Q: The target is an ArnR1-like winged helix-turn-helix domain-containing protein from unclassified Candidatus Bathyarchaeota.

Target sequence: MNRLLKLYRWRETCVHRNVSESFPSSSEKRSRIRLCLDVLRTISRGVAKPTNIMYRSNLSWGTLMRILDLLTEEGLVEFEIIGKRKIYRITRKGLDTLEYYRKIEEIFMSIE

Starting nanobody, numbered sequentially: QVQLVESGGGLVQAGGSLRLSCAASGRTDDIYAMGWFRQAPGKEREFVAAIIRSGGRTYYADSVKGRFTISRDNAKNTVYLQMNSLKPEDTAVYYCAAVNRGSARYFEADFYNYWGQGTQVTVSS

Predicted starting complex, target first:
């Protein structure tokens, strides 16, 4: 299985899970993918507490919780419950996902 | 601590139905997911079904899809496994399990922290 195909499926899943009853434009889909990657990147840098992730990502609490649920279901992050707080960490799959997107971005930037 | 108590097991003819219950008590607010595993004599424990407490998403082993339904009663901290169209190969001890962590590893027994004592399900041919 090509890791680029997994990246494409992850991108489609994140967009579709964020879709309301309406059909979003392609610009809205790109924004949602960007938000999911930003959250994932924030966690990869060691930001584990949801309130800190929210501030670093400049997201509403509701939007952040939806993104964190999607990332958990896709196996990109994990959390433990300590007290009543969820503490997040990135998985190997999450790190691989970020690296594939980084490589793709570098290729297209160097061409353009 | 979380305690899990299963009930509803028994003897049933092939093609029949049973409903298993798993009541959770103790520090149940921390539970992220609950599930069912089963173990037949001489076999390894295998995943059957799981439900995420938040949002209610459900997952099933391929061998039980379309026949078993996992569900939750919010008021009672109880998870159910409705088992329809039972087959002799469904004969096993069924275990309820719970976990206070979030991950995509719902199919793995090692993911779960809390276990019930098990309830026997026997499906006669």
């Amino acid at each position: 299985m090509n890791r680029l195909l997994k990246l494409y499926r992850w991108r489609e899943t994140c967009v579709h899970r964020n879709v309301s009853e309406s059909f979003p434009s392609s610009s809205e889909k790109r924004s949602r993918i960007r938000l999911c990657l930003d959250v994932l990147r924030t966690i990869s840098r060691g930001v584990a507490k949801p309130t800190n992730i929210m501030y670093r990502s400049n997201l509403s609490w509701g939007t952040l919780m939806r993104i964190l649920d999607l990332l958990t279901e896709e196996g990109l992050v994990e959390f433990e419950i300590i007290g009543k707080r969820k503490i997040y960490r990135i998985t190997r799959k999450g790190l691989d996902t970020l690296e594939y997107y980084r490589k793709i971005e570098e290729i297209f930037m160097s061409i353009e | 601590q979380v305690q899990l108590v299963e009930s509803g097991g028994g003897l049933v003819q092939a093609g029949g139905s049973l409903r298993l219950s798993c009541a959770a008590s103790g520090r149940t607010d921390d539970i992220y997911a609950m599930g069912w595993f089963r173990q037949a004599p001489g076999k390894e424990r295998e995943f059957v079904a799981a439900i995420i407490r938040s949002g209610g998403r459900t997952y099933y082993a391929d061998s039980v899809k379309g026949r078993f339904t996992i569900s939750r009663d919010n008021a009672k901290n109880t998870v159910y496994l409705q088992m329809n169209s039972l087959k002799p190969e469904d004969t096993a001890v069924y275990y309820c399990a719970a976990v206070n962590r979030g991950s995509a590893r719902y199919f793995e027994a090692d993911f779960y922290n809390y276990w019930g004592q098990g309830t026997q399900v026997t499906v006669s041919s």

A: All structures and binding effects here are computed, not measured.

Q: The first trial changes the binder's arginine 57 to tyrosine in CDR2 and serine 103 to leucine in CDR3. What happens?

A: Predicted binding is greatly reduced, and no reliable pose emerges. In the starting design, Arg57 forms a salt bridge with the target's Glu73, and Ser103 hydrogen-bonds to the target's Glu78. Neither replacement can do the same, but their effects cannot be separated.

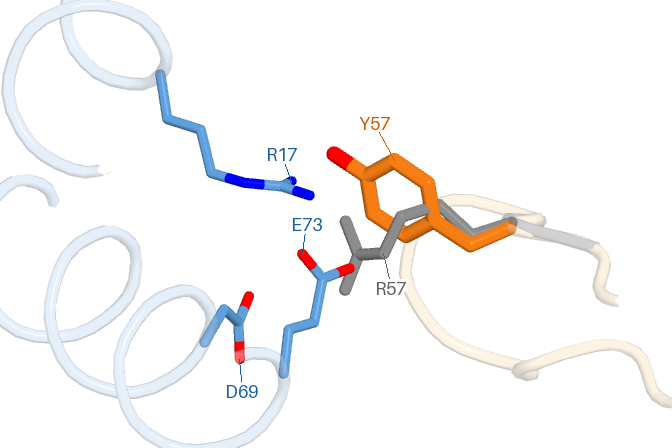
Arginine 57 to tyrosine, overlaid on the earlier pose near the target's Arg17, Asp69 and Glu73, with the old side chain gray, the new orange and target residues blue. Only one of the repeated predictions is pictured each time, with dashes for its possible hydrogen bonds; some don't hold up in repeat predictions, and the text doesn't count them.

Q: What about aspartate 30 to tyrosine and tyrosine 32 to lysine in CDR1, with glycine 102 to serine in CDR3?

A: A large predicted loss, with the binder's placement uncertain. Originally, Asp30 rests against the target's Ile81 and Tyr32 against its Phe79, while Gly102 makes a backbone-to-backbone hydrogen bond with Phe79. Any of the mutations could be responsible.

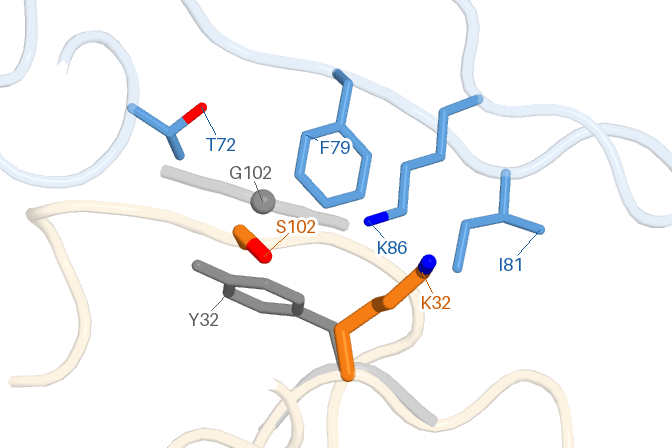
Glycine 102 to serine and tyrosine 32 to lysine, overlaid near the target's Thr72, Phe79 and Ile81.

Q: And glycine 102 to aspartate alone?

A: Computed binding goes down sharply, again without a dependable pose. Gly102 lies against a target strand, backbone to backbone. A side chain may crowd that approach, and this one also brings negative charge toward the target's Glu78 and Glu80.

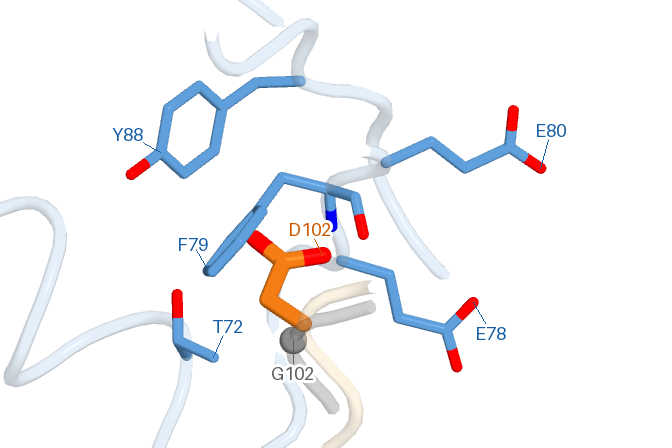
Glycine 102 to aspartate, overlaid near the target's Glu78, Phe79 and Glu80.

Q: How does arginine 101 to glutamine fare with glycine 102 to glutamate?

A: The pair is predicted to be very damaging, and the complex cannot be modelled with confidence. Arg101 normally lies against the target's Glu80. Removing a positive charge and adding a negative one plausibly suits this acidic strand poorly, as may filling the space beside Gly102.

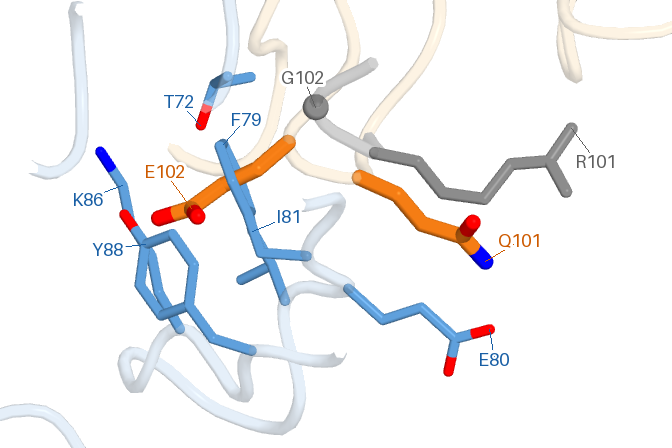
Glycine 102 to glutamate and arginine 101 to glutamine, overlaid near the target's Phe79, Glu80 and Ile81.

Q: What does serine 103 to alanine do?

A: Predicted binding is improved, and this becomes the reference, the best design so far. Ala103 still sits against the target's Glu78, without serine's hydrogen bond. Elsewhere, the binder's Ser54 gains a hydrogen bond to the target's Asp69, while its Asn100 loses a backbone bond with the target's Ile81. Perhaps a methyl group fits better than a hydroxyl, which must shed water to bind.

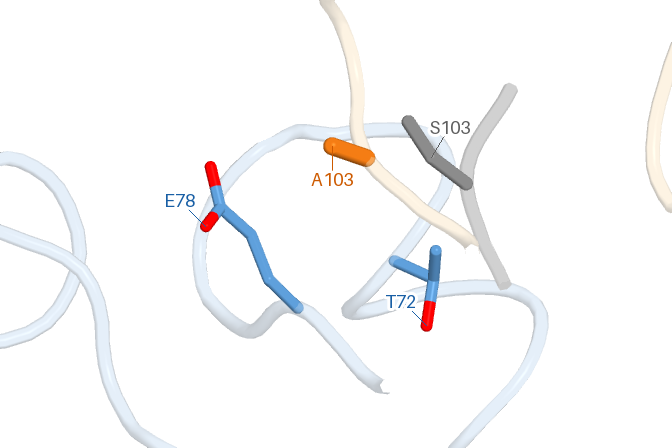
Serine 103 to alanine, beside the target's Thr72 and Glu78.

Q: With Ala103 in place, what about threonine 58 to isoleucine in CDR2?

A: Predicted binding is essentially unchanged, so the reference stays. Neither side chain makes lasting contact with the target, which probably explains the indifference.

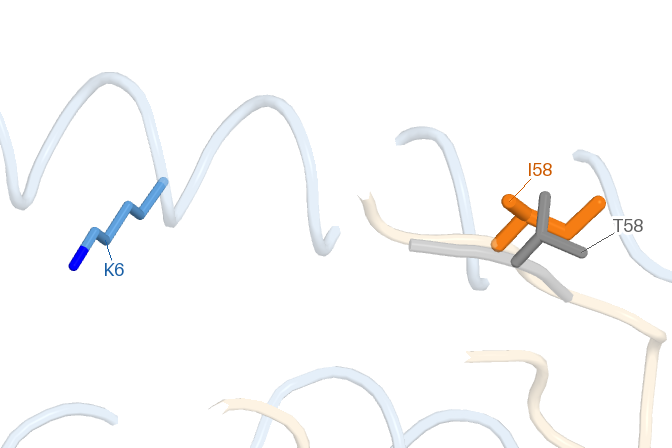
Threonine 58 to isoleucine, with the target's Lys6.

Q: And glycine 55 to aspartate, in the same loop?

A: That is computed to be unfavorable. The backbone of Gly55 hydrogen-bonds to the target's Arg9, whereas Asp55 loses that bond and sits near the target's Asp69, where repulsion is likely. The pose shifts and the binder's Ser54 lets go of Asp69. A new salt bridge from the binder's Asp29 to the target's Lys84 and the restored Asn100 backbone bond apparently cannot compensate.

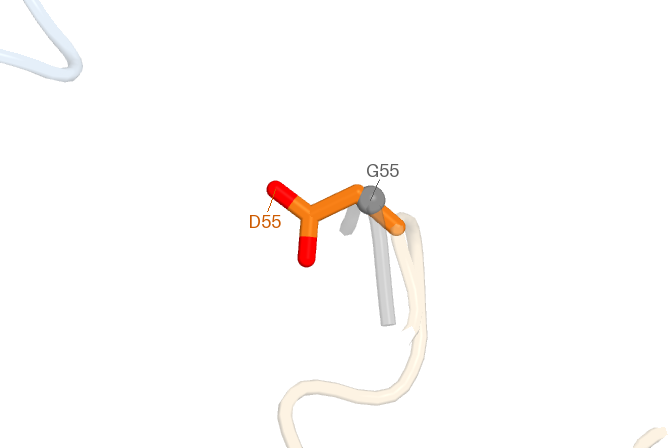
Glycine 55 to aspartate, with the old binder laid onto the new pose.

Q: What comes of aspartate 30 to serine with tyrosine 32 to asparagine?

A: Computed binding goes up, and both mutations enter the reference. Ser30 only grazes the target's Ile81, which Asp30 leaned on. Asn32 keeps tyrosine's contact with the target's Phe79 but not with its Thr72. The binder repositions, giving up the bond from Ser54 to the target's Asp69 and recovering the backbone bond from Asn100 to Ile81. Smaller CDR1 side chains may let CDR3 settle against the strand.

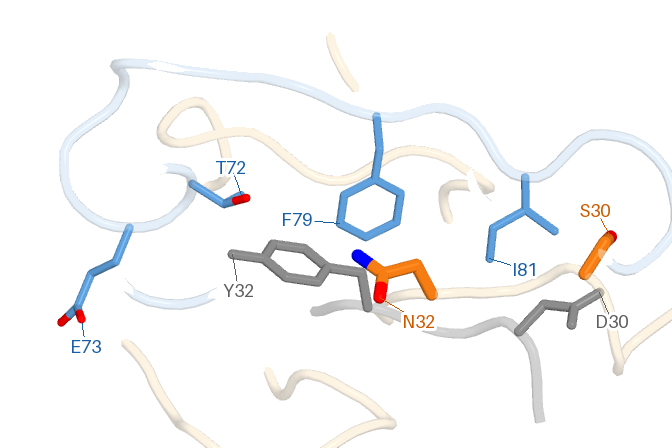
Tyrosine 32 to asparagine and aspartate 30 to serine, near the target's Thr72, Phe79 and Ile81.

Q: Next come valine 99 to threonine, aspartate 110 to serine and phenylalanine 111 to leucine, all in CDR3. What is the result?

A: A predicted gain, and all three are carried forward. None holds a steady target contact before or after. Yet the binder's Asn100 now lies against the target's Glu80 and hydrogen-bonds to it, and the salt bridge from the binder's Arg105 to the target's Glu78, present at the start but since lost, returns. The effect is presumably indirect, through loop shape or charge.

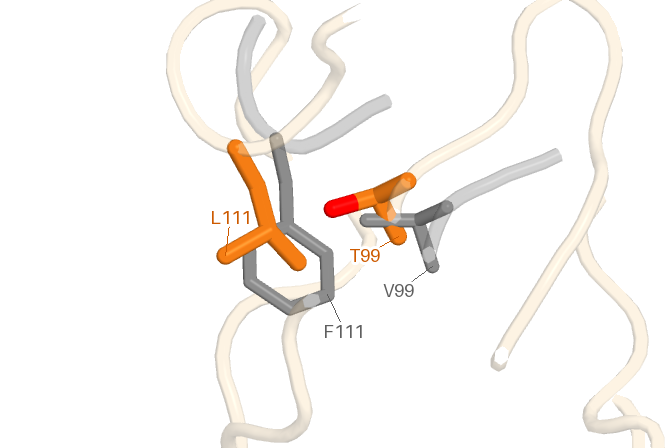
Valine 99 to threonine and phenylalanine 111 to leucine in the binder.

Q: How about asparagine 32 to tyrosine with asparagine 100 to phenylalanine?

A: Predicted binding is strongly reduced. Tyr32 touches the target's Ile81 as well as Phe79, and the binder's Ser30 gains a hydrogen bond to the backbone of the target's Gly83. But Phe100 keeps only the backbone-to-backbone bond with Ile81, losing asparagine's bond to the target's Glu80 and its additional bond to the Ile81 backbone. A ring cannot replace that amide chemistry, which likely contributes.

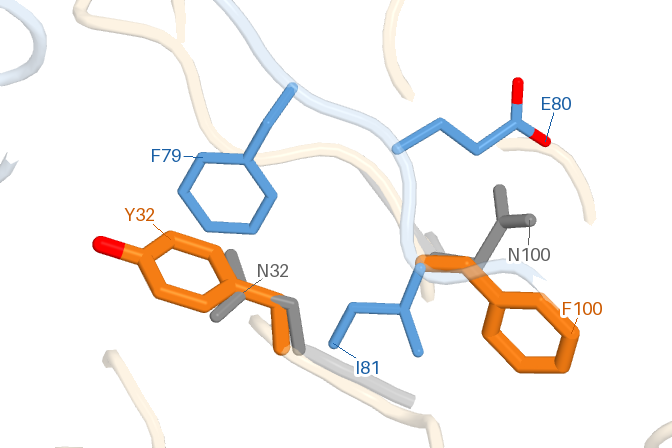
Asparagine 100 to phenylalanine and asparagine 32 to tyrosine, beside the target's Phe79, Glu80 and Ile81.

Q: And asparagine 100 to tyrosine with arginine 101 to asparagine?

A: This is computed to be highly unfavorable. Tyr100 rests on the target's Glu80 and retains the backbone pairing with its Ile81, but loses the same hydrogen bonds as phenylalanine. Where Arg101 lay against Glu80, the shorter Asn101 merely brushes the target's Phe79, Glu80 and Arg89. Both changes may weaken the grip on the strand.

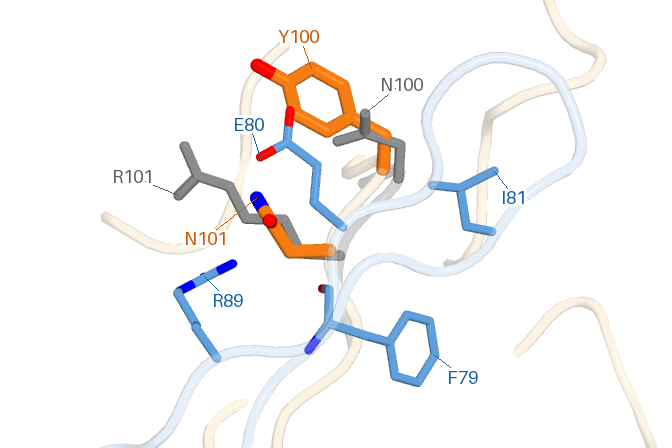
Asparagine 100 to tyrosine and arginine 101 to asparagine, near the target's Phe79, Glu80, Ile81 and Arg89.

Q: What happens with glycine 102 to serine and alanine 103 to serine?

A: Computed binding goes down steeply. Ser102 keeps the backbone bond with the target's Phe79 and even adds a hydrogen bond and packing there. However, Ser103 loses alanine's contact with the target's Glu78, and the Arg105 salt bridge to that residue disappears. Accommodating a side chain at 102 may displace the rest of the loop, though this trial does not isolate it.

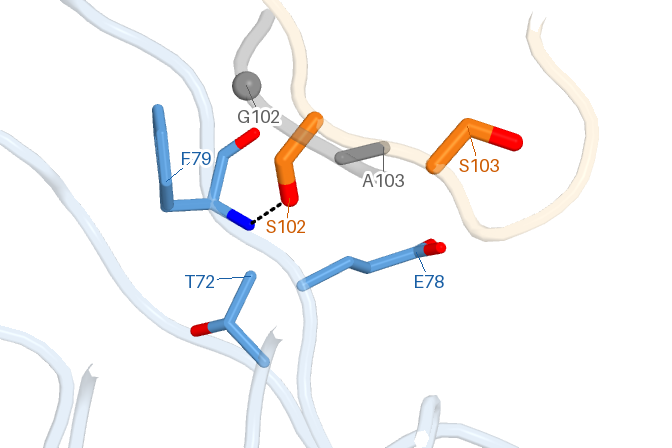
Glycine 102 to serine and alanine 103 to serine, beside the target's Thr72, Glu78 and Phe79.

Q: What about arginine 57 to lysine?

A: It is predicted to be tolerated, with no clear gain, so the reference keeps arginine. Lys57 preserves the salt bridge to Glu73 on the target's helix, though not arginine's packing against it. The positive charge seems to be what counts.

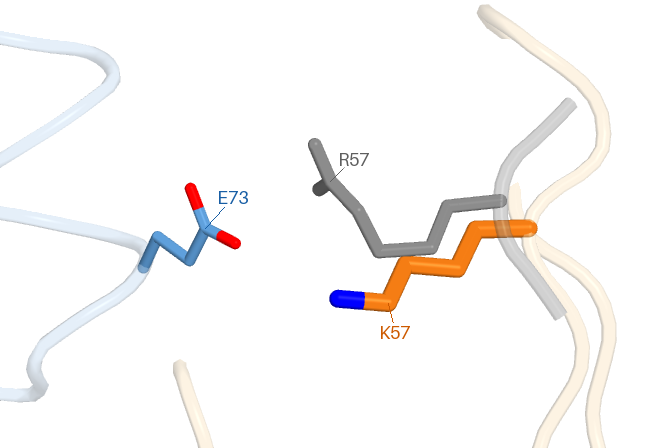
Arginine 57 to lysine, beside the target's Glu73.

Q: And alanine 103 to arginine?

A: Predicted binding is reduced. Alanine sits against the target's Glu78, but Arg103 only skims that residue and the target's Thr72, and the existing salt bridge from Arg105 is lost. Despite its complementary charge, arginine is probably too long for this spot.

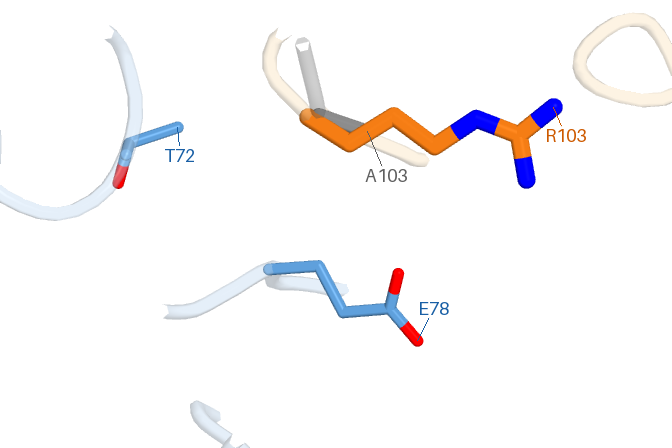
Alanine 103 to arginine, near the target's Thr72 and Glu78.

Q: What follows from serine 30 to aspartate, threonine 99 to valine and alanine 103 to serine?

A: A large predicted loss from these returns to starting residues. Asp30 touches the target's Ile81 as serine now does, Val99 stays out of contact, and Ser103 regains its hydrogen bond to the target's Glu78. The binder's Asn100 loses its additional bond to the Ile81 backbone, but the contacts hardly explain so big a drop.

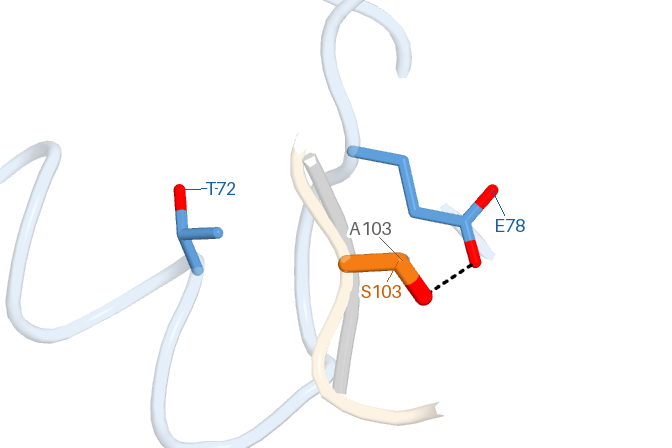
Alanine 103 to serine, with the target's Thr72 and Glu78.

Q: How does asparagine 32 to tyrosine do alongside arginine 105 to phenylalanine?

A: The combination is predicted to be damaging. Tyr32 again extends from the target's Phe79 to its Ile81, while Phe105 finds no stable partner. Arg105 sits near the target's like-charged Arg89, but its salt bridge to Glu78 may be worth more than that repulsion costs.

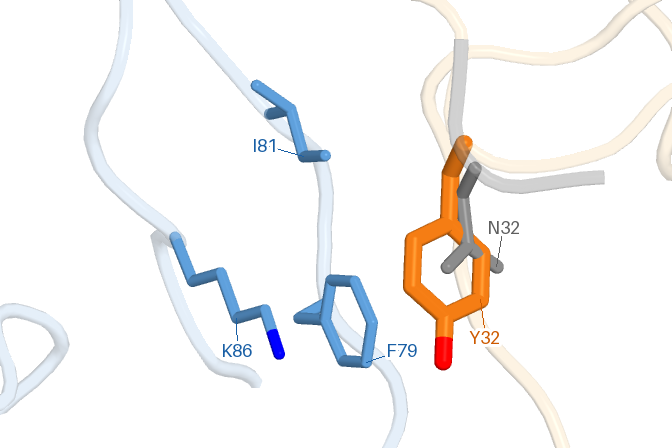
Asparagine 32 to tyrosine, near the target's Phe79, Ile81 and Lys86.

Q: What about serine 30 to aspartate, alanine 103 to proline and alanine 104 to tyrosine?

A: Computed binding goes down drastically, leaving no trustworthy pose. In the reference, Ser30 touches the target's Ile81, Ala103 meets its Glu78, and Ala104 lightly brushes the target from Thr72 to Gly75. Proline could distort the loop and tyrosine could crowd the helix end, but neither is tested alone.

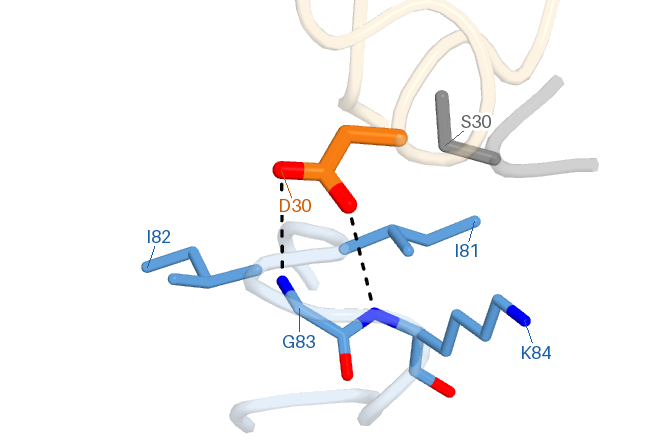
Serine 30 to aspartate, overlaid near the target's Ile81, Gly83 and Lys84.

Q: And asparagine 32 to tyrosine, alanine 103 to serine and serine 110 to aspartate?

A: Together they are computed to be unfavorable. Tyr32 adds contact with the target's Ile81, Ser103 adds a hydrogen bond to the target's Glu78, and position 110 remains away from the interface. These added contacts do not account for the loss.

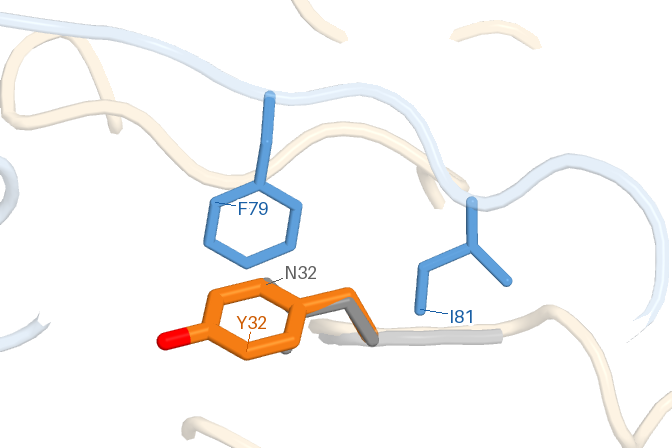
Asparagine 32 to tyrosine, beside the target's Phe79 and Ile81.

Q: What does asparagine 32 to serine do with glycine 102 to leucine?

A: Predicted binding is severely reduced, and the binder has no well-defined placement. Both original residues meet the target's Phe79, Asn32 by packing and Gly102 through its backbone. Leucine's bulk is a likely cause, since every variant replacing Gly102 shows a large predicted loss.

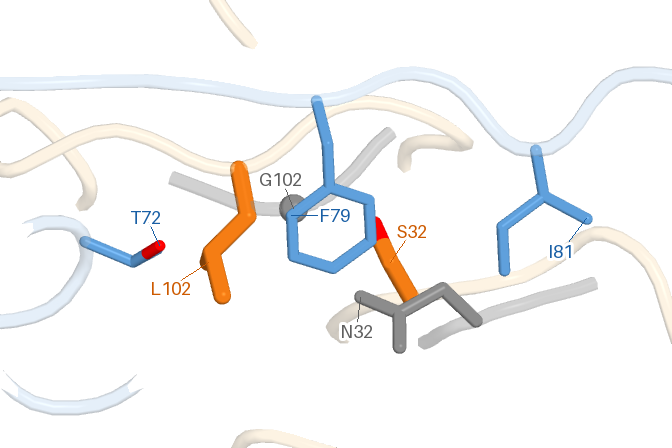
Glycine 102 to leucine and asparagine 32 to serine, overlaid near the target's Thr72, Phe79 and Ile81.

Q: Which design is best overall?

A: The reference carrying Ser30, Asn32, Thr99, Ala103, Ser110 and Leu111. Its predicted binding is greatly improved over the start, and its interface is modelled with confidence.

Its sequence: QVQLVESGGGLVQAGGSLRLSCAASGRTDSINAMGWFRQAPGKEREFVAAIIRSGGRTYYADSVKGRFTISRDNAKNTVYLQMNSLKPEDTAVYYCAATNRGAARYFEASLYNYWGQGTQVTVSS

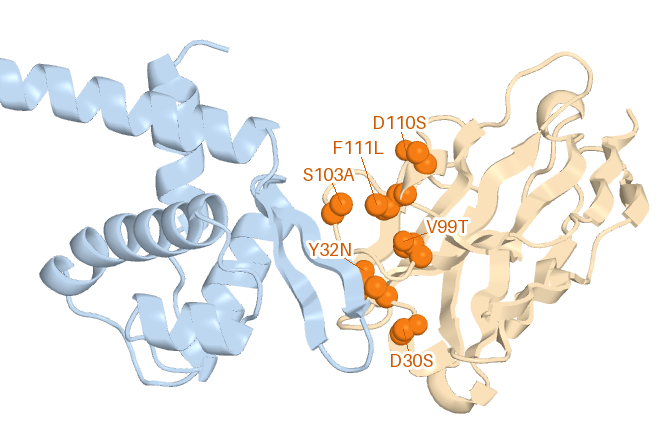
The whole final complex, with the target pale blue, the binder pale orange and side chains that differ from the start as orange spheres.

Q: What does this target want from a binder?

A: The predictions favor a CDR3 that pairs with the target's strand from Glu78 to Ile81. On the binder, that means an amide at 100 to hydrogen-bond with Glu80 and Ile81, glycine at 102 against the Phe79 backbone, and a small alanine at 103 against Glu78. Positive side chains meet the target's glutamates: Arg101 at Glu80, Arg105 at Glu78, and arginine or lysine at 57 for Glu73.

Compact, uncharged Ser30 and Asn32 are favored beside the target's Ile81 and Phe79, as is the supporting set of Thr99, Ser110 and Leu111, though each is supported only as a group.

The predictions argue against any of the side chains tried at 102, bulk at 103 and aspartate at 55 and, on evidence from combined mutations, against aromatic rings at 100 or removing the positive charges. Extra contacts alone do not ensure a predicted gain.